Engineer: This site mixes exposed aromatic and aliphatic side chains with many lysines and arginines. How does a small protein cover the greasy patches while accommodating all that positive charge? The target is the protein component of ribonuclease P from Peptoniphilaceae, and the binder is a 90-residue minibinder.

Target: MQEEEKVEKYFQRKLNIKDCYLKKNRDFQRVYSKKRTDGNKTFTLFYKKNGLDYKRVGFVITKKVAKAVWRNKIKRRLREIYRANFDVLKDGYDYVFVVKNQAIELEYKDLEKSFLHLAKRFEKNGKNSKVVN

Starting binder: ESLQDAFDKFLSAHSRYFSAQPKVAAYPGAKPFVEELNSRMGLNDDDDDDDPPPPPPPNVPPDLLAELLAAFDEYQDAIDDFLDAWDAAN

The predicted pose of the binder on its target:
């Protein structure tokens, strides 16, 4: 099976990729206020049903995670990991990944594994979330 | 600090930051500075992060700028405190 067919399908989804990121402050607030969380060593994940037929993702990286140069590097890697694995997260949800200190220590492949670990766990166990309280 | 207390502070800090942000962004030349603060949080998904942050614009009222920067710092601290509280509870 040719990789060109996978790349073509990916590029069709990538034409809409700008709409698949959280941008508005209000949307972040709405996700946080839902109080649905999950997490692993690399991320704490907030999520909320969004009523759309697609997903949206936001990455939050504080100054305590890394200096500005490393935050930019991690942000680029996470955006690439998200695009490369776009179908793993189910549509119809807004997701906010808050990045922990451990992300600095990971090579790209290990960062990707950690993202996928949490994304696949959410797909299997979305109804058994950890509510804040 | 309990998980609920950390979460309430986190939401309050989020609201404070995003109440201060448009007041500064409304001034000529201030929008790139505000967008840089958002980029440091990962909130802007459209930005090219290779550029250095612009200096604070000189024509923003000092009180508005000071409030924005204080709210930004408090929001960053509240996120980290929440992450610590979440890990301790889970």
């Amino acid at each position: 099976m040719q990789e060109e067919e996978k790349v073509e399908k990916y590029f069709q989804r990538k034409l809409n990729i700008k709409d698949c990121y959280l941008k508005k402050n209000r949307d972040f607030q709405r996700v946080y206020s839902k109080k649905r969380t999950d997490g692993n060593k690399t991320f704490t994940l907030f999520y909320k049903k969004n009523g759309l037929d697609y997903k949206r993702v936001g990455f939050v990286i504080t100054k305590k995670v890394a200096k500005a140069v490393w935050r930019n590097k991690i942000k680029r890697r996470l955006r690439e990991i998200y695009r490369a694995n776009f179908d793993v997260l189910k549509d119809g949800y807004d997701y906010v990944f808050v990045v922990k200190n451990q992300a600095i220590e990971l090579e790209y492949k290990d960062l990707e594994k950690s993202f996928l670990h949490l994304a696949k766990r959410f797909e299997k166990n979305g109804k058994n979330s950890k509510v804040v309280n | 600090e309990s998980l609920q207390d950390a979460f309430d502070k986190f939401l309050s800090a989020h609201s404070r930051y995003f109440s201060a942000q448009p007041k500064v962004a409304a001034y000529p030349g201030a929008k790139p500075f505000v967008e840089e603060l958002n980029s440091r949080m990962g909130l802007n998904d459209d930005d090219d992060d290779d550029d250095p942050p612009p200096p604070p614009p000189p024509n923003v009222p000092p009180d508005l700028l000071a409030e924005l920067l204080a709210a930004f710092d408090e929001y960053q601290d509240a996120i980290d405190d929440f992450l610590d509280a979440w890990d301790a509870a889970n």

Analyst: Every structure and binding effect here is a prediction, and none is a measurement. Each variant carries a mutation in the binder and is compared with the parent, the best design up to that point.

Engineer: In the binder's first helix, F7 lies against the target's Y32, K35, F46 and V132. Tell me plainly whether F7Y helps or harms binding.

Analyst: It harms predicted binding badly, and no reliable bound structure emerges. Tyrosine adds only a hydroxyl, so this largely greasy patch probably lacks room or a hydrogen-bond partner for it.

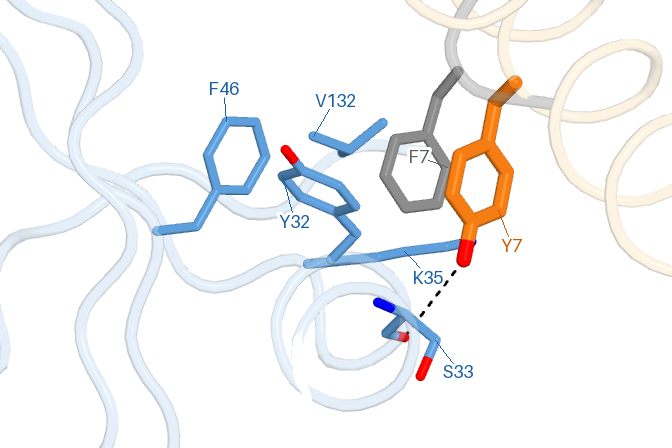
F7Y near target Y32, K35, F46 and V132, with the old side chain gray, the new one orange and target residues blue. In every panel, a dashed line is a polar contact in that particular model; the description keeps to bonds found in a majority of the models.

Engineer: H14, on the same helix, hydrogen-bonds to target Q29 and the backbone of N25, and rests against Q29 and Y32. True or false: H14I makes a weaker binder.

Analyst: True, it is predicted to be weaker. Isoleucine still touches Q29 and Y32 but cannot make those hydrogen bonds, which likely explains the cost. Farther away, binder M41 also loses its backbone bond to target I61.

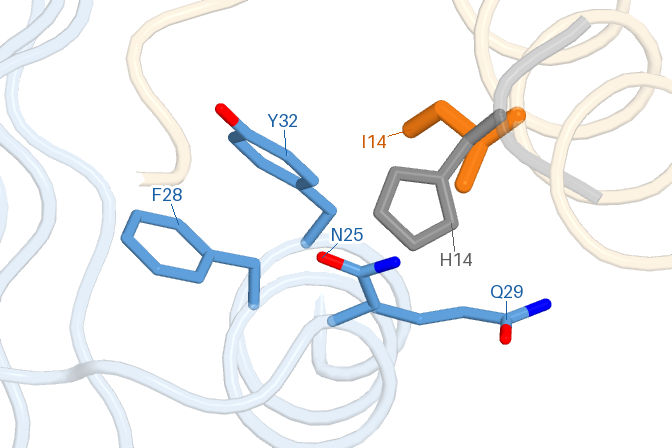
H14I with target N25, F28, Q29 and Y32.

Engineer: L43, in the binder's long loop, leans on target F28. Does L43V compromise binding relative to the parent?

Analyst: No, the prediction roughly matches the parent, which stays. Valine still reaches F28, so a smaller hydrophobic group seems sufficient. Elsewhere, the salt bridge to target K63 passes from binder D73 to D77.

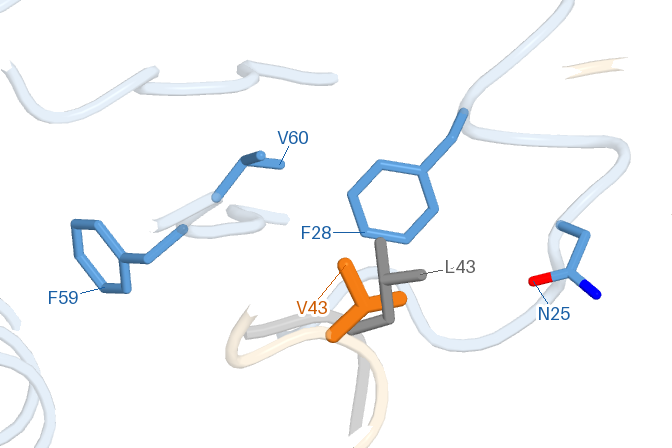
L43V with target N25, F28, F59 and V60.

Engineer: Back on the first helix, F10 meets target Y32 and F46. Does F10Y help or harm?

Analyst: It does great harm in the prediction, leaving no trustworthy placement of the binder. As at position 7, a hydroxyl pushed among aromatic rings may crowd them or lose its water without compensation.

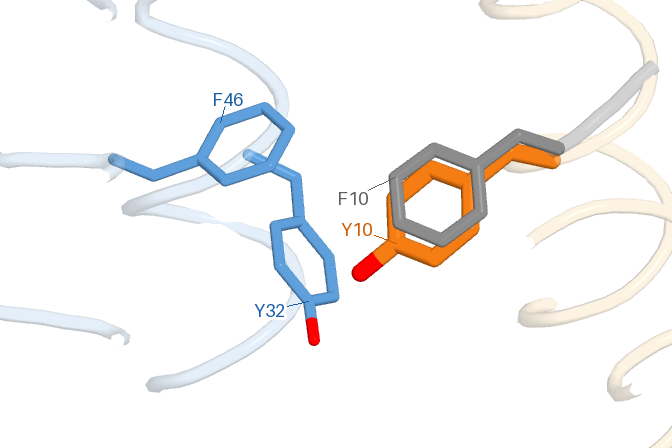
F10Y, overlaid on the earlier design's pose, with target Y32 and F46.

Engineer: Loop residue D47 only grazes target R79. True or false: D47I weakens binding.

Analyst: False; predicted binding barely shifts, and the mutation is not kept. Isoleucine settles against R79, and binder Q76 gains a hydrogen bond to the backbone of target K63. The new contact may simply offset the loss of a negative charge near arginine.

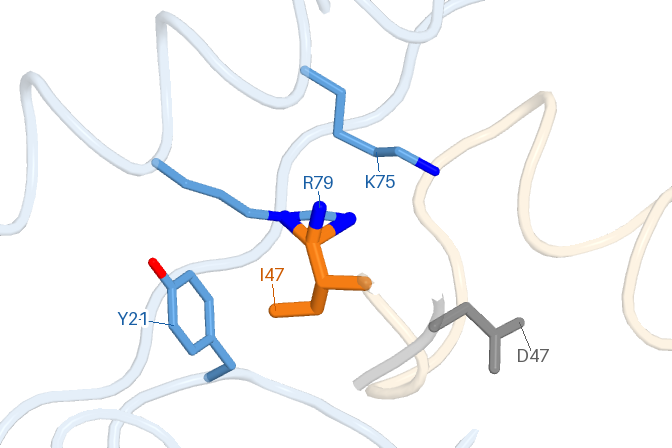
D47I with target Y21, K75 and R79.

Engineer: L83, in the third helix, sits on the target's strand residues T44 and V98. Does L83F compromise binding?

Analyst: Yes, severely by prediction, with no dependable complex. Phenylalanine is hydrophobic too, but its rigid ring is probably too bulky for the space between helix and sheet.

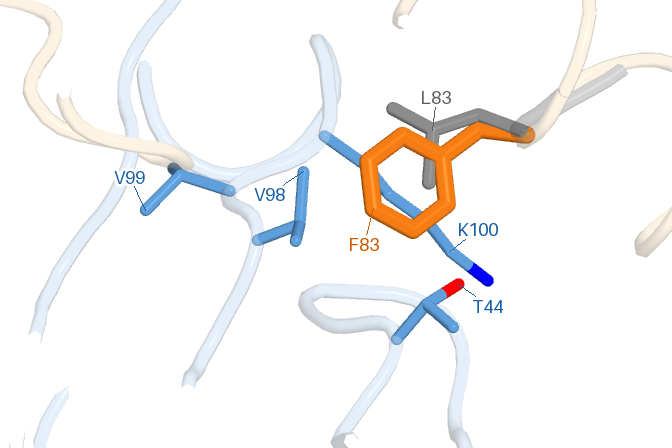
L83F, overlaid on the earlier design's pose, with target T44, V98, V99 and K100.

Engineer: Nearby, D80 hydrogen-bonds to target T62 and touches both T62 and K64. What is the plain verdict on D80K?

Analyst: It harms computed binding greatly, and the binder's position becomes uncertain. Lysine replaces a short hydrogen-bond acceptor with a long, positive side chain beside K64. Either length or charge could be responsible.

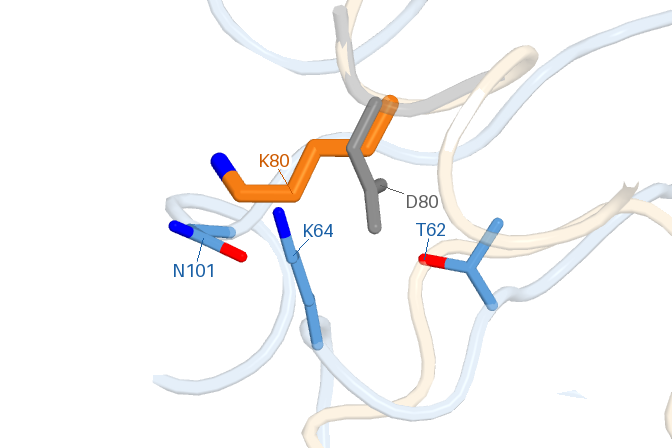
D80K, overlaid on the earlier design's pose, with target T62, K64 and N101.

Engineer: In the loop, D45 contacts target Y21 and R79, with a backbone hydrogen bond to R79. True or false: D45Q makes a weaker binder.

Analyst: False; its predicted binding hardly moves, so the parent stands. Glutamine keeps Y21 and lets go of R79, while binder D47 forms a salt bridge with that arginine. The neighboring acid apparently compensates.

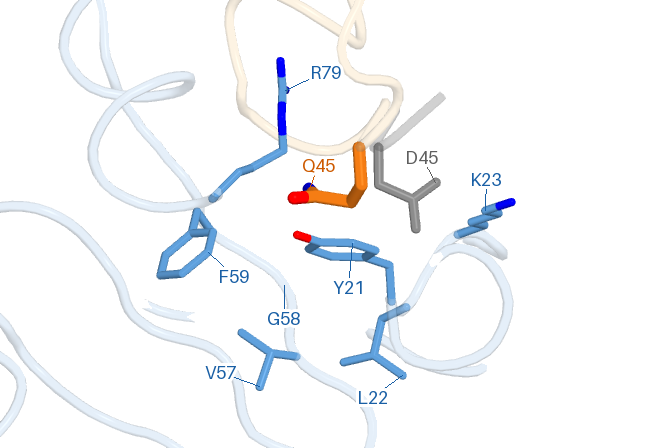
D45Q with target Y21, K23, F59 and R79.

Engineer: Near the end of the third helix, W86 hydrogen-bonds to target T37 and covers T37, D38, G39, T44 and K130. Does W86D compromise binding?

Analyst: Yes, the predicted loss is large, and no convincing bound arrangement remains. Aspartate cannot replace the indole's broad surface or its hydrogen-bond donor, and it may also be repelled by target D38.

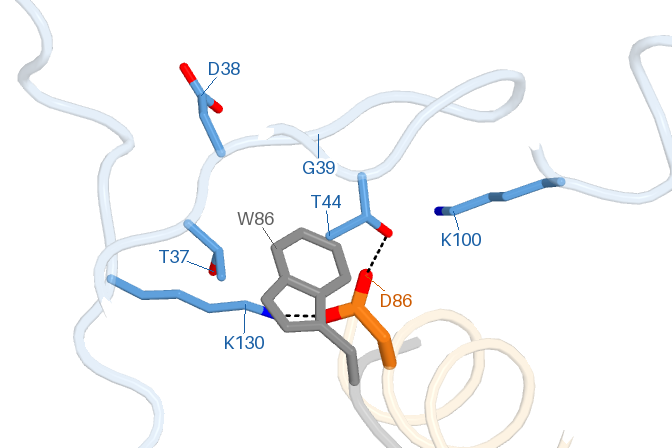
W86D with target T37, D38, G39, T44 and K130.

Engineer: Return to D80, with its hydrogen bond to target T62 and its contact with K64. Tell me whether D80Y helps or harms.

Analyst: It harms heavily in the model, again without a reliable complex. Tyrosine is neutral, so the trouble at this position goes beyond adding positive charge. Both replacements are larger than aspartate and lack its carboxylate, and either feature could matter.

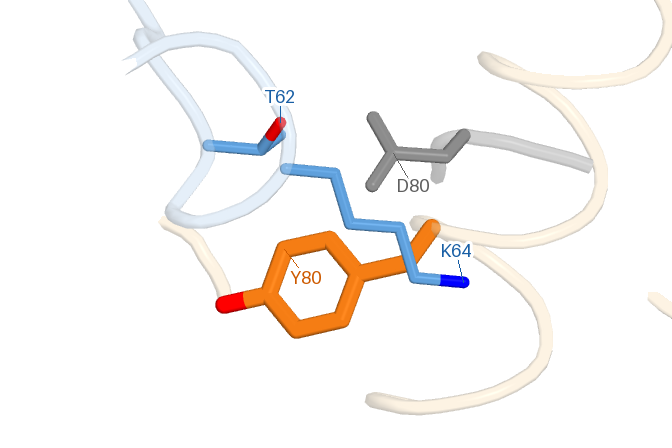
D80Y with target T62 and K64.

Engineer: F82, also in the third helix, touches target F46 and V132. True or false: F82S weakens binding.

Analyst: True, it is expected to be far weaker, and its placement is unresolved. Binder F7, F10 and F82 all converge on target F46, so a small polar serine probably leaves a hole in a cluster shared by the first and third helices.

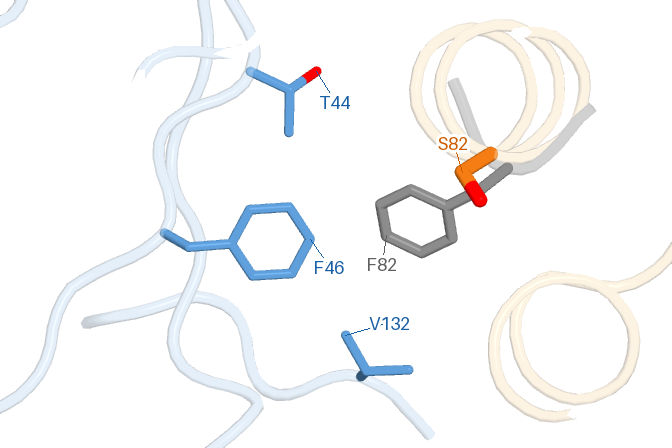
F82S, overlaid on the earlier design's pose, with target T44, F46 and V132.

Engineer: In the second helix, S39 hydrogen-bonds to target K75. Does S39D compromise binding?

Analyst: No, it is predicted to be about level with the parent, and it is not carried forward. The hydrogen bond becomes a salt bridge with K75, while binder Q4 loses touch with target N133. A charge pair may gain little here, because both partners already interact well with water.

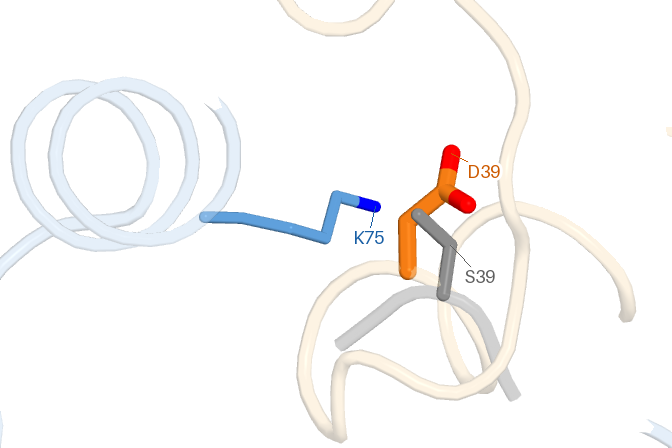
S39D with target K75.

Engineer: Take D45 again, against target Y21 and R79 and bonded to R79 through its backbone. Does D45G help or harm?

Analyst: It helps predicted binding, and this variant becomes the parent. Glycine gives up the Y21 contact but keeps the backbone bond to R79. Binder D47 takes over from N44 in making another backbone bond to that arginine, and binder Q76 bonds to the backbone of target K63. Binder R40 also moves away from the like charge of target R71.

Glutamine removed the same negative charge without benefit, so the likelier explanation is that glycine's small size and flexibility let the loop settle better.

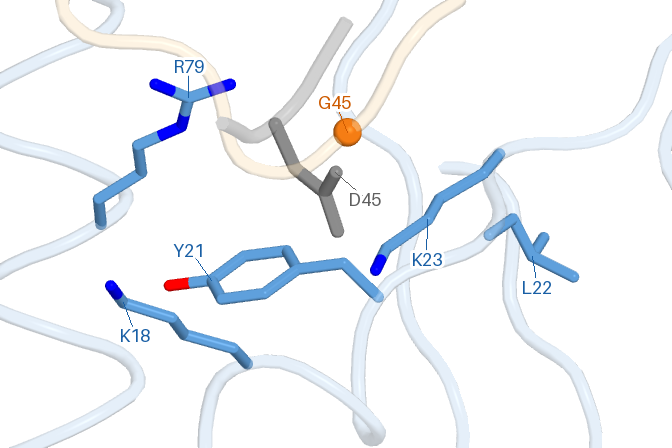
D45G with target K18, Y21, K23 and R79.

Engineer: M41 ends the second helix, with a backbone-to-backbone hydrogen bond to target I61. True or false: adding M41V to the new parent weakens binding.

Analyst: True, the prediction is much weaker and offers no credible docking. Valine has the same backbone groups, so that bond alone doesn't explain it. Branching next to the backbone may disturb the helix end, or methionine's length may be needed to support the local structure.

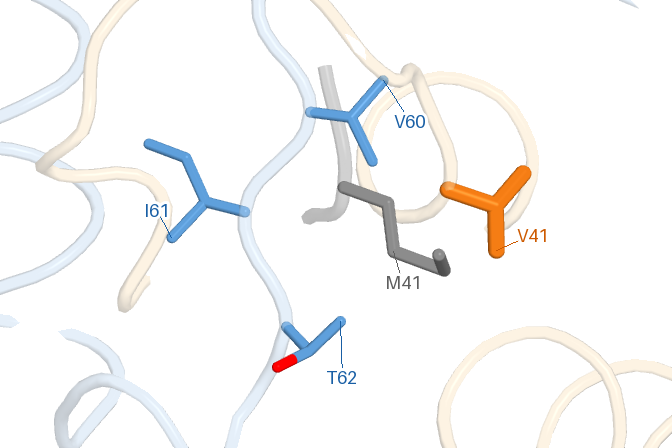
M41V, overlaid on the earlier design's pose, with target V60, I61 and T62.

Engineer: D80 still bonds to target T62 and lies against K64. Does D80E compromise binding relative to the parent?

Analyst: Yes, and the computed drop is large. Yet glutamate keeps the hydrogen bond and both contacts. Binder D77 gains a salt bridge with K64, while D47 loses its backbone bond to target R79. These changes don't account well for so big a penalty. Since lysine, tyrosine and glutamate all fare badly, aspartate's short reach seems important, and negative charge alone is not enough.

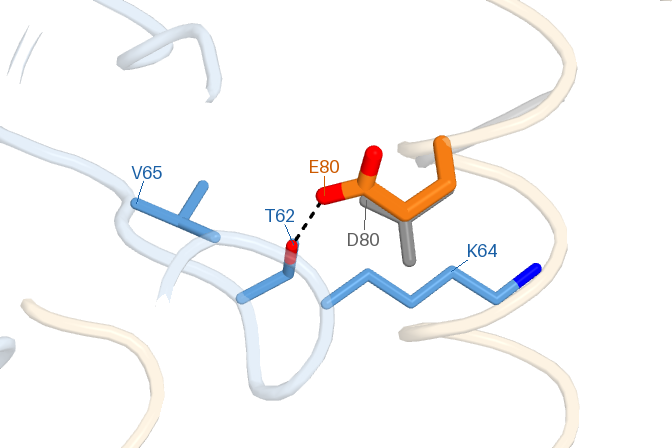
D80E with target T62, K64 and V65.

Engineer: Earlier in the third helix, D73 forms a salt bridge with target K63. Plainly, does D73S help or harm?

Analyst: It harms predicted binding considerably. Serine makes no lasting contact with the target, binder Q76 loses its bond to the K63 backbone, and W86 parts from target K130. The acid may help position this helix, although L43V lost the same bridge harmlessly when D77 took over.

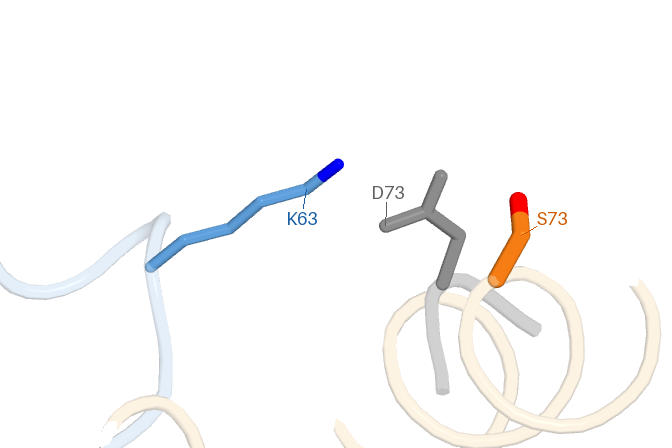
D73S with target K63.

Engineer: Consider L43 again, the loop residue resting on target F28. True or false: L43H makes a weaker binder.

Analyst: True, far weaker in the prediction, with no well-defined complex. Since valine was tolerated on the earlier parent, this spot seems to accept some variation in aliphatic size but not a polar ring.

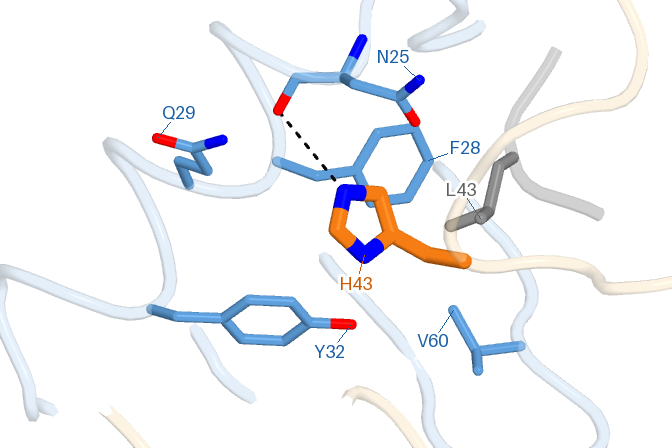
L43H with target N25, F28, Q29, Y32 and V60.

Engineer: Next door, G42 makes only faint contact with target F59 and K75. Does G42Y compromise binding?

Analyst: No, it is a large predicted improvement and becomes the parent, with D45G retained. Tyrosine lies against target F28 and V60. Binder L43 leaves F28 for target F59, touching it and forming a backbone-to-backbone hydrogen bond, and binder R40 now rests against target R71. The ring probably fills hydrophobic space that glycine left open, while the shifted loop pairs with the target's strand.

The bond from G45 to target R79 and the bridge from D73 to target K63 both disappear, so neither is indispensable in this arrangement.

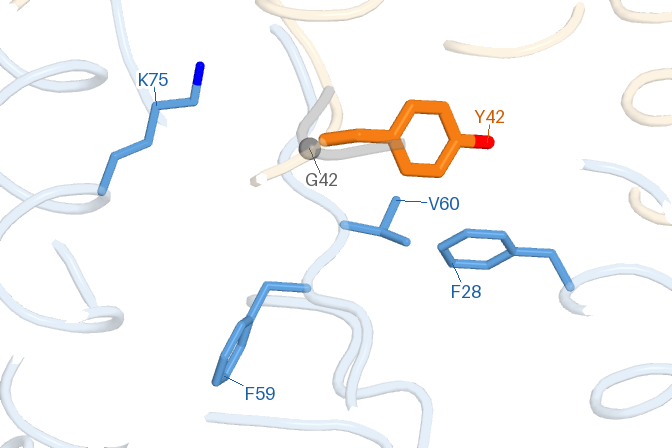
G42Y with target F28, F59, V60 and K75.

Engineer: In this parent, third-helix residue I79 just brushes target V60, T62 and V98. Does I79E help or harm?

Analyst: It harms the prediction sharply, and no secure binding position is found. Light contact does not make a position free to change. Glutamate probably brings an unpaired charge into mostly nonpolar surroundings, and it may also disturb the binder's own core.

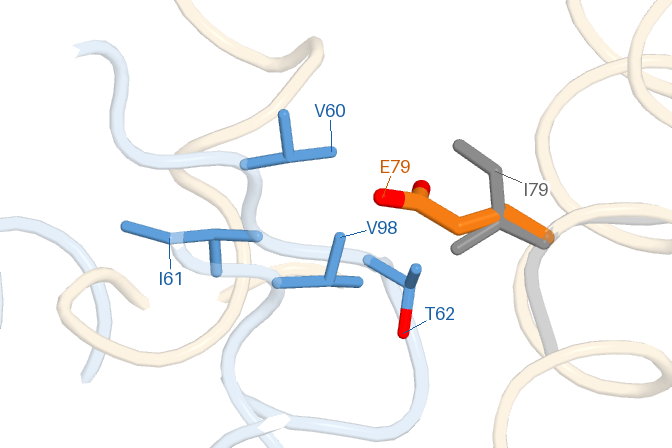
I79E, overlaid on the earlier design's pose, with target V60, I61, T62 and V98.

Engineer: Which design comes out best overall?

Analyst: The one carrying G42Y+D45G. It is predicted to bind far better than the start, and its interface is modelled with confidence.

Final binder: ESLQDAFDKFLSAHSRYFSAQPKVAAYPGAKPFVEELNSRMYLNGDDDDDDPPPPPPPNVPPDLLAELLAAFDEYQDAIDDFLDAWDAAN

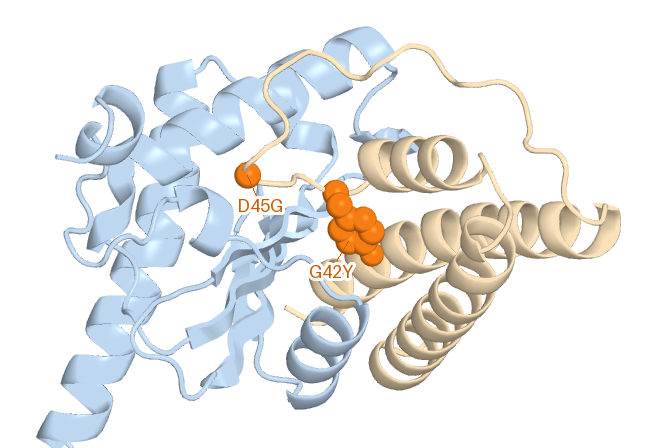
The final complex, with the target pale blue, the binder pale orange and side chains that differ from the start as orange spheres.

Engineer: So what does this target want from a binder?

Analyst: The predictions favor closely fitted hydrophobic side chains: phenylalanines at binder positions 7, 10 and 82 around target F46, leucine at 83 against the sheet, and tryptophan at 86 over target T37 to G39. Isoleucine at 79 and methionine at 41 are worth keeping too. In the loop, they favor tyrosine at 42 over target F28 and V60, an aliphatic residue at 43, and glycine at 45.

Among polar groups, they favor histidine at 14 for target N25 and Q29, and aspartate specifically at 80 for target T62. An acid near target K63 also seems useful, a role that D77 fills in the final model.

They argue against hydroxyls on the rings at 7 and 10, extra bulk at 80 or 83, and polar replacements at 43, 79, 82 or 86. Although the target is rich in positive charge, the added acid at 39 brings no predicted gain. The largest predicted gain comes with covering an open hydrophobic patch and pairing the loop's backbone with the target's strand.